# Designing a minibinder against a carboxypeptidase regulatory-like domain

The target is a carboxypeptidase regulatory-like domain-containing protein from Chitinophagaceae.

Target sequence: MRNILFALFSAILTFSACSSAKKSQSAEIQQGISGEITEIKGNQMPKVGVPPATPKPVSTTLYVYEPTHISQVKSLETGAPLYTAINRKLVASVVSDSLGRYSVALPTGTYSVFVKKGDYFFANMFDTQNNIQLVTVDSGKVTPMNILINSGASY

Starting binder: MFDYYRIMALKNGDKIEYKIKVKYKGKTITFKFKSEEEYEKYKKANQNAEGYYLLYEFLLEKLQ

Every structure and outcome here is computed, and no affinity has been measured.

## Glutamate in place of Arg6, phenylalanine in place of Tyr56

Problem: The binder's Arg6 lies against target Asn124 and Phe126. Its Tyr56 contacts target Pro46 and Pro52 and hydrogen-bonds to the Lys47 backbone. What follows from reversing a charge and removing a hydroxyl?

Solution: The prediction is essentially unchanged, so the starting binder remains the working design. The candidate cannot be placed reliably, leaving its contacts unknown.

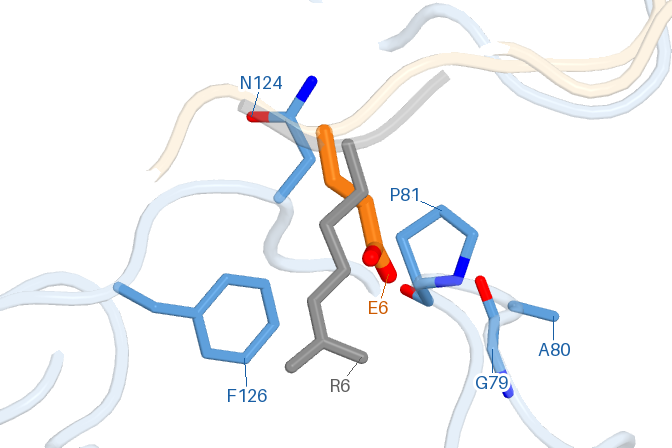
Glutamate in place of Arg6 near target Asn124 and Phe126, with the old side chain gray, the new orange and the target blue. These views use one predicted model apiece and draw its polar contacts as dashes; the text follows the consensus of the predictions, so the two can differ.

## Alanine in place of Lys11, arginine in place of Lys43

Problem: The binder's Lys11 grazes target Thr128, and its Lys43 rests on target Met125. Does replacing these lysines matter?

Solution: The candidate scores about level with the working design and is set aside. Its pose is too uncertain to interpret.

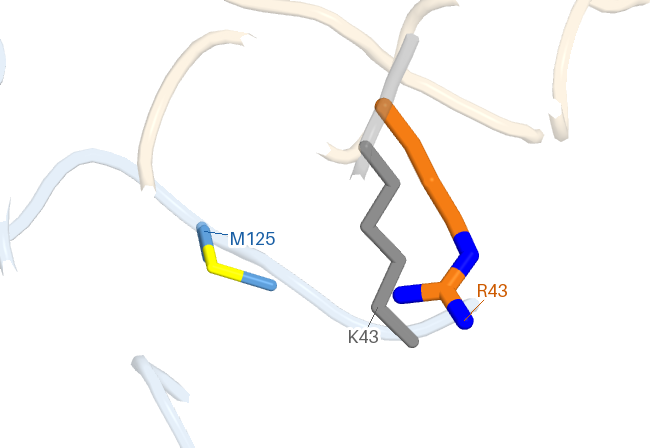
Arginine in place of Lys43, beside target Met125.

## Arginine in place of Gln64

Problem: The binder's last residue touches target Val48. Would a positive side chain help here?

Solution: Predicted affinity hardly moves, and the working design stays. Arg64 finds no lasting partner, suggesting that this terminal position contributes little.

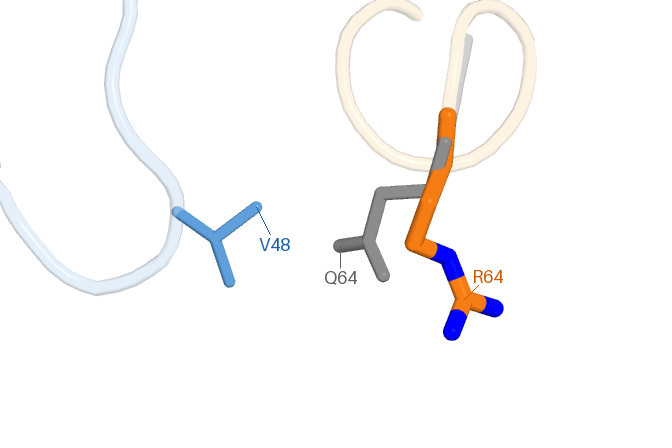
Arginine in place of Gln64, with target Val48.

## Methionine in place of Arg6

Problem: Arg6, on the binder's first strand, lies against target Asn124 and Phe126. How does an uncharged, flexible side chain fare?

Solution: The mutation is computed to be favorable and enters the working design. Met6 nestles against target Gly79, Ala80, Pro81 and Phe126, while binder Met8 also reaches Phe126. This largely nonpolar patch probably suits methionine better than a charged group.

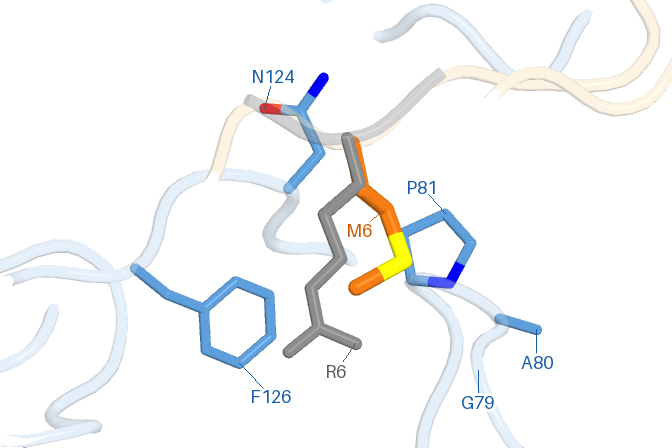
Methionine in place of Arg6, among target Gly79, Ala80, Pro81 and Phe126.

## Glutamine in place of Met6 and Lys11, lysine in place of Asn46, alanine in place of Tyr56

Problem: The binder's Met6 covers the target's Phe126 patch, and its Lys11 brushes target Thr128 and Asn130. Binder Asn46 hydrogen-bonds to target Asn124, and binder Tyr56 meets target Pro46, Lys47 and Pro52. What happens when all four change?

Solution: Predicted affinity decreases sharply, and no reliable pose emerges. Lost nonpolar packing is a plausible cause, but no single mutation can be blamed.

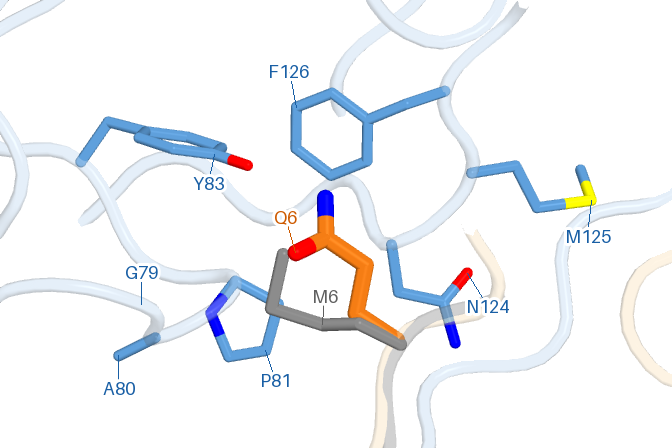
Glutamine in place of Met6, overlaid on the earlier pose near target Pro81 and Phe126.

## Alanine in place of Met6, proline in place of Ala9, histidine in place of Lys11, serine in place of Lys25

Problem: Binder Met6 covers the target's Phe126 patch, while binder Ala9 pairs backbones with Phe126 and touches target Thr128. The binder's Lys11 only grazes target Thr128 and Asn130, and its Lys25 target Met45. How does this combination compare?

Solution: It comes out far ahead in the prediction and becomes the working design. Binder His11 hydrogen-bonds to target Asn130 and the Thr128 backbone. Binder Pro9 rests on Thr128, its backbone bonding to Asn130, while the new alanine and serine make little contact. The binder's Phe2 moves from target Pro46 to Leu76, Leu82 and Ala153. Better anchoring at both ends of the strand may explain the gain, though the credit is shared.

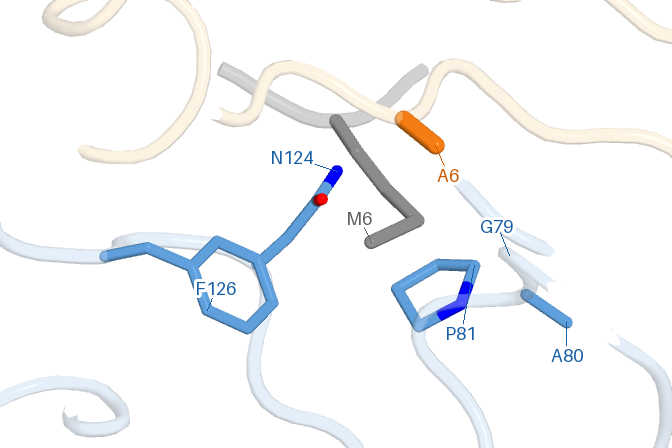
Alanine in place of Met6, near target Gly79, Pro81 and Asn124.

## Methionine in place of Ala6

Problem: The binder's Ala6 scarcely reaches target Gly79, Pro81 and Asn124. Is methionine worth restoring?

Solution: This candidate scores below the working design. Met6 regains target Gly79, Ala80, Pro81 and Phe126, so the contacts do not explain the decline.

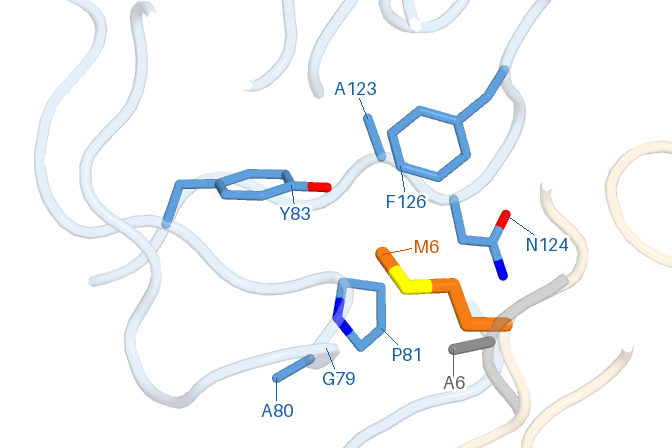
Methionine in place of Ala6, beside target Ala80, Pro81 and Phe126.

## Isoleucine in place of Thr28

Problem: Thr28, on the binder's third strand, has no stable contact with the target. Can a mutation there matter?

Solution: It is computed to be strongly unfavorable. Ile28 also stays off the target, yet binder Phe2 loses target Leu76, Leu82 and Ala153. The effect is presumably indirect.

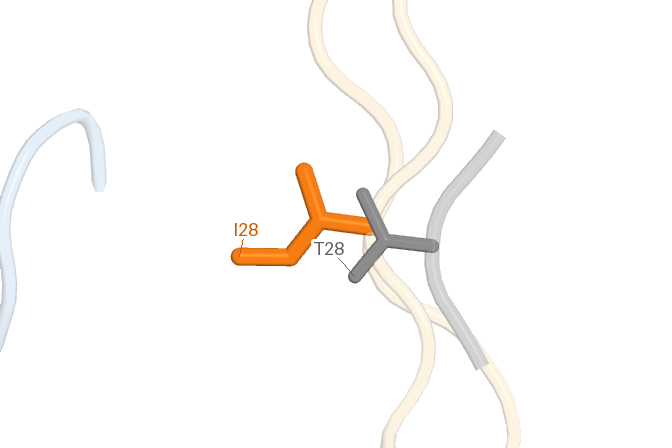
Isoleucine in place of Thr28, with no target residue close enough to draw.

## Methionine in place of Ile7, lysine in place of His11

Problem: Binder Ile7 lightly touches target Asn124 and Phe126, and binder His11 hydrogen-bonds to target Thr128 and Asn130. What do two longer side chains do?

Solution: The candidate falls far behind in the prediction. Binder Met7 pairs backbones with target Asn124 and Phe126 and contacts Met125. However, binder Lys11 lacks the histidine's hydrogen bonds and Phe2 leaves the target's leucines, losses that may outweigh the gains.

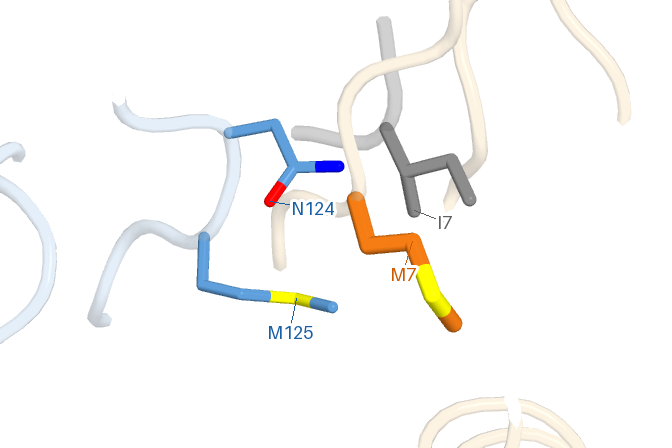
Methionine in place of Ile7, by target Asn124 and Met125.

## Asparagine in place of Pro9

Problem: The binder's Pro9 sits on target Thr128, with a backbone hydrogen bond to Asn130. Would a more flexible, polar residue serve?

Solution: Predicted affinity decreases greatly. Binder Asn9 bonds to the target's Phe126 backbone and touches Asp127 and Thr128, but the neighboring His11 loses its bond to Thr128. Proline's rigidity may help position that histidine.

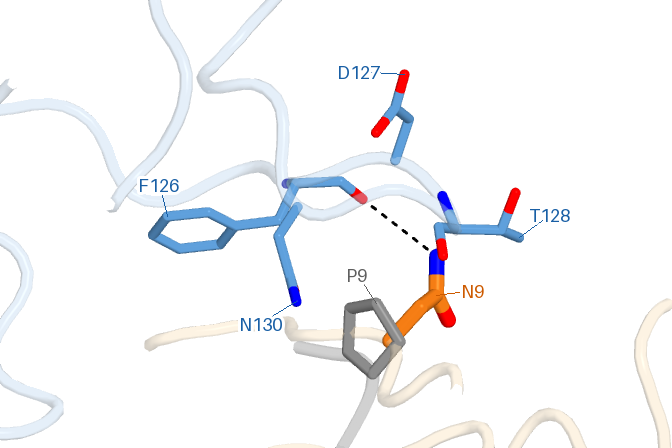
Asparagine in place of Pro9, with target Phe126, Asp127, Thr128 and Asn130.

## Glutamate in place of Asp3, lysine in place of His11

Problem: Binder Asp3 pairs backbones with target Gly152 and hydrogen-bonds to Ser154, while binder His11 holds target Thr128 and Asn130. How does changing both play out?

Solution: The pair scores far below the working design. Both new residues merely skim the target, and binder Phe2 loses its nonpolar site. Both ends of the strand appear to loosen.

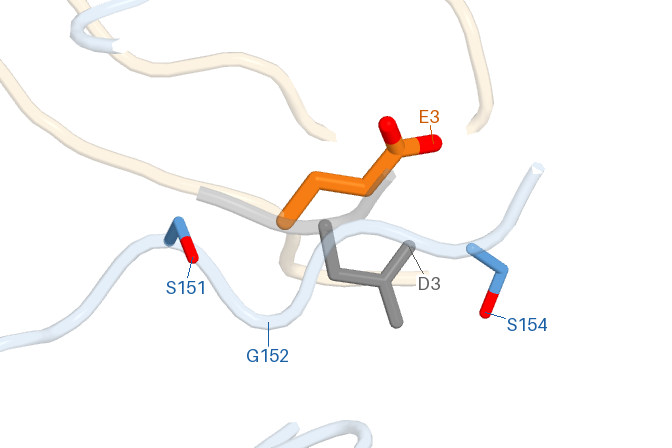
Glutamate in place of Asp3, near target Gly152 and Ser154.

## Glutamate in place of Gly51

Problem: Gly51, in the binder's second helix, makes no persistent target contact. What does adding a charged side chain do?

Solution: The prediction is strongly unfavorable. Glu51 gains no partner, while binder Met1 shifts toward target Ile40 and Gln44 and binder Phe2 leaves the leucines. Local contacts offer no explanation, though the binder's own packing may be disturbed.

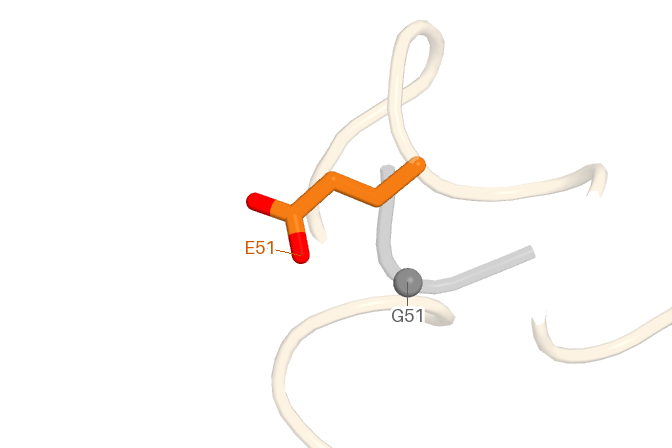
Glutamate in place of Gly51, with no target residue within drawing range.

## Histidine in place of Phe2, methionine in place of Asn46, leucine in place of Tyr53, tryptophan in place of Leu63

Problem: Binder Phe2 sits among target Leu76, Leu82, Tyr120, Gly152 and Ala153. Binder Asn46 hydrogen-bonds to target Asn124, Leu148 and Asn150. The binder's Tyr53 covers target Pro52 and Pro55, and its Leu63 touches target Met45. What is the net effect?

Solution: The candidate comes out far behind in the prediction. Binder His2 misses target Tyr120 and Gly152, binder Met46 keeps only target Met125, and binder Leu53 loses target Pro55. The tryptophan still touches Met45. Losing the asparagine's hydrogen bonds is one likely cost among several.

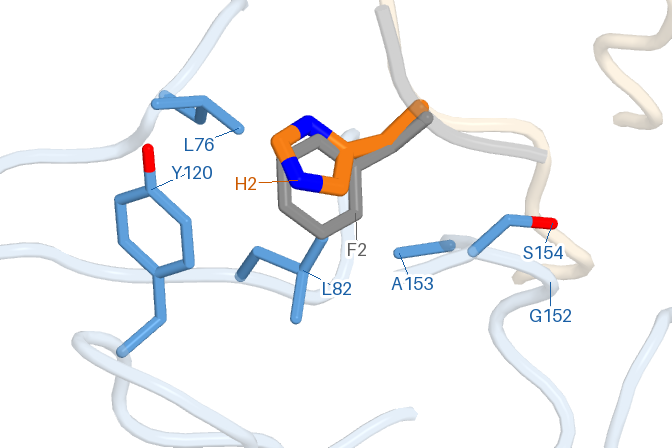
Histidine in place of Phe2, among target Leu76, Leu82, Tyr120 and Ala153.

## Methionine in place of Ala6, lysine in place of His11

Problem: Binder Ala6 grazes target Gly79, Pro81 and Asn124, and binder His11 bonds to target Thr128 and Asn130. How do these two reversions fare together?

Solution: They score far below the working design. Binder Met6 covers the Phe126 patch, but Lys11 only brushes target Thr128 and Gln129. Methionine alone costs less, which suggests that the histidine matters.

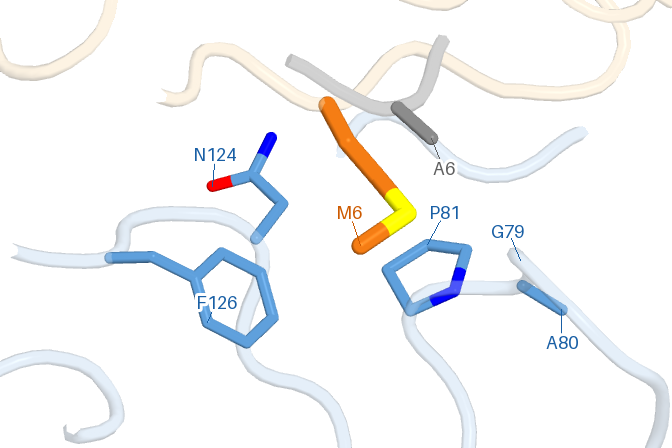
Methionine in place of Ala6, near target Gly79, Pro81 and Phe126.

## Methionine in place of Ile7, lysine in place of Leu54

Problem: The binder's Ile7 skims target Asn124 and Phe126, and its Leu54 has no regular target partner. What does this pairing bring?

Solution: Predicted affinity decreases steeply. Binder Met7 again pairs backbones with those residues, Lys54 stays off the target, and Phe2 loses its site. A charge at position 54 might unsettle the binder's fold, but its effect is not isolated.

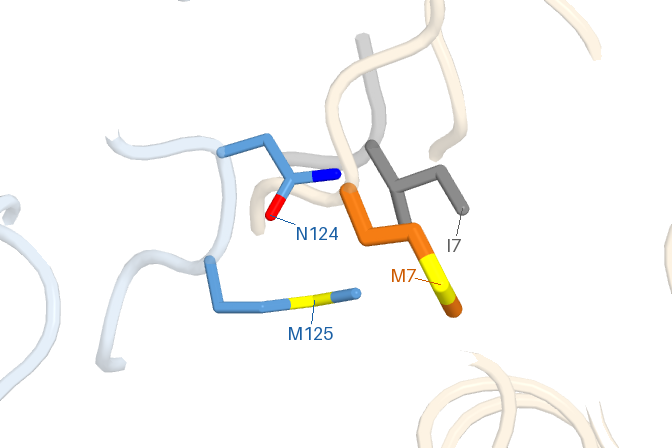
Methionine in place of Ile7, alongside target Asn124 and Met125.

## Methionine in place of Ala6 and Ile7

Problem: Binder Ala6 lightly touches target Gly79, Pro81 and Asn124, and binder Ile7 target Asn124 and Phe126. What do adjacent methionines do?

Solution: The pair comes out ahead in the prediction and joins the working design. Binder Met6 covers target Gly79, Ala80, Pro81 and Phe126, and Phe2 stays seated, although His11 loses its bond to target Asn130. Because Met6 alone is unfavorable, Met7 seems to make the difference here. It hardly touches the target, so it may act through the strand's shape.

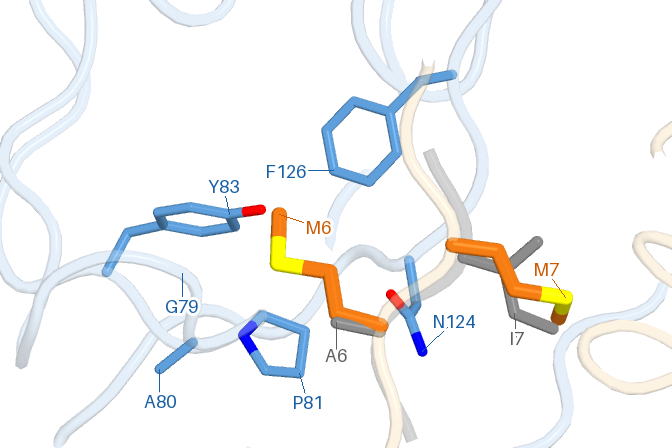
Methionine in place of Ala6 and Ile7, near target Pro81, Asn124 and Phe126.

## Threonine in place of Tyr39

Problem: Tyr39, in the binder's first helix, hydrogen-bonds to the backbone of target Phe126. Can a smaller hydroxyl-bearing residue substitute?

Solution: The mutation is computed to be highly unfavorable. Thr39 makes no lasting target contact, probably because it is too short, and binder Tyr4 also loses its bond to target Glu77.

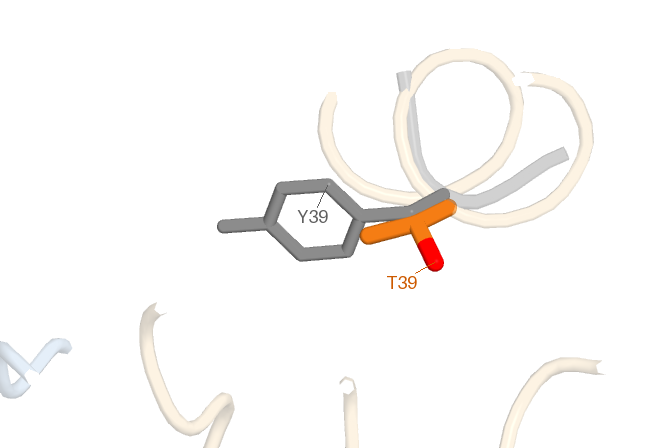
Threonine in place of Tyr39, with the old binder overlaid on the new pose and no target residue close enough to draw.

## Glutamate in place of Asp3

Problem: The binder's Asp3 pairs backbones with target Gly152 and rests against Ser154. Does one extra methylene matter?

Solution: The candidate scores far below the working design. Binder Glu3 touches target Ala153 instead, and the adjacent Phe2 loses target Gly152 and Ala153. The longer side chain seems to fit this segment poorly.

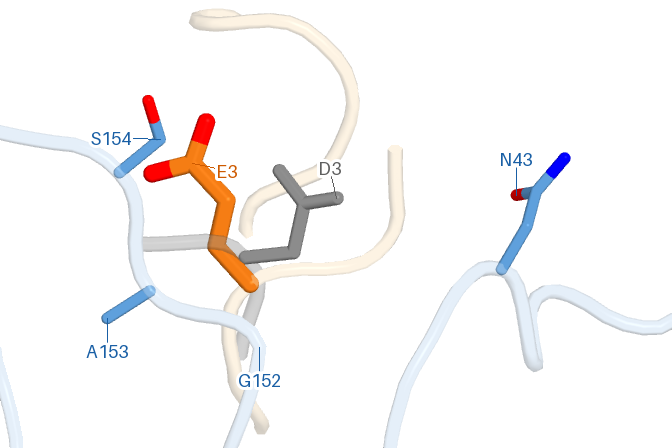
Glutamate in place of Asp3, by target Gly152, Ala153 and Ser154.

## What this target wants from a binder

The best design carries Met6, Met7, Pro9, His11 and Ser25. It scores far above the starting binder, and its interface is modelled with confidence.

Final binder: MFDYYMMMPLHNGDKIEYKIKVKYSGKTITFKFKSEEEYEKYKKANQNAEGYYLLYEFLLEKLQ

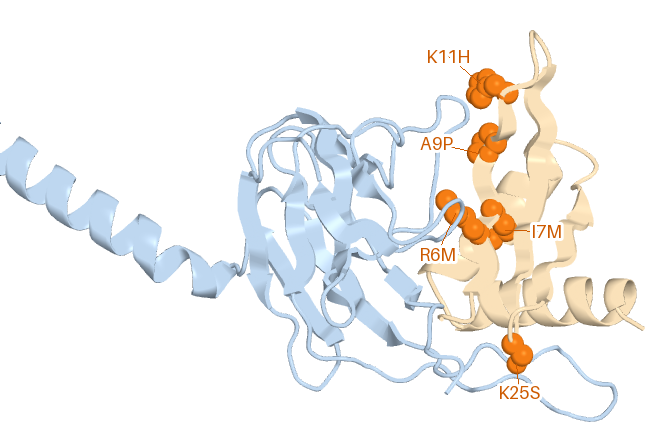
The final complex, with the target pale blue, the binder pale orange and the side chains that differ from the start as orange spheres.

The predictions favor a first strand held at both ends. At one end, the binder's aromatic Phe2 sits against target Leu76, Leu82 and Tyr120, with the short Asp3 beside target Gly152 and Ser154. At the other, the binder's rigid Pro9 and hydrogen-bonding His11 meet target Thr128. Between them, binder Met6 and Met8 cover target Phe126. Methionine at position 6 is favored over arginine, but over alanine only when accompanied by Met7.

In the modelled helices, binder Tyr39 needs the reach to bond to the target's Phe126 backbone, and binder Asn46 supplies polar contacts to target Asn124 and Asn150. The binder's Tyr52, Tyr53, Tyr56, Leu59, Leu60 and Leu63 cover the proline-rich target loop from Met45 to Pro55, though none is tested alone.

The predictions argue against lengthening binder Asp3, shortening Tyr39, replacing Pro9 with asparagine or returning His11 to lysine. Positions off the interface also call for care: isoleucine at 28 and glutamate at 51 are both computed to be costly, and both coincide with Phe2 leaving its nonpolar site.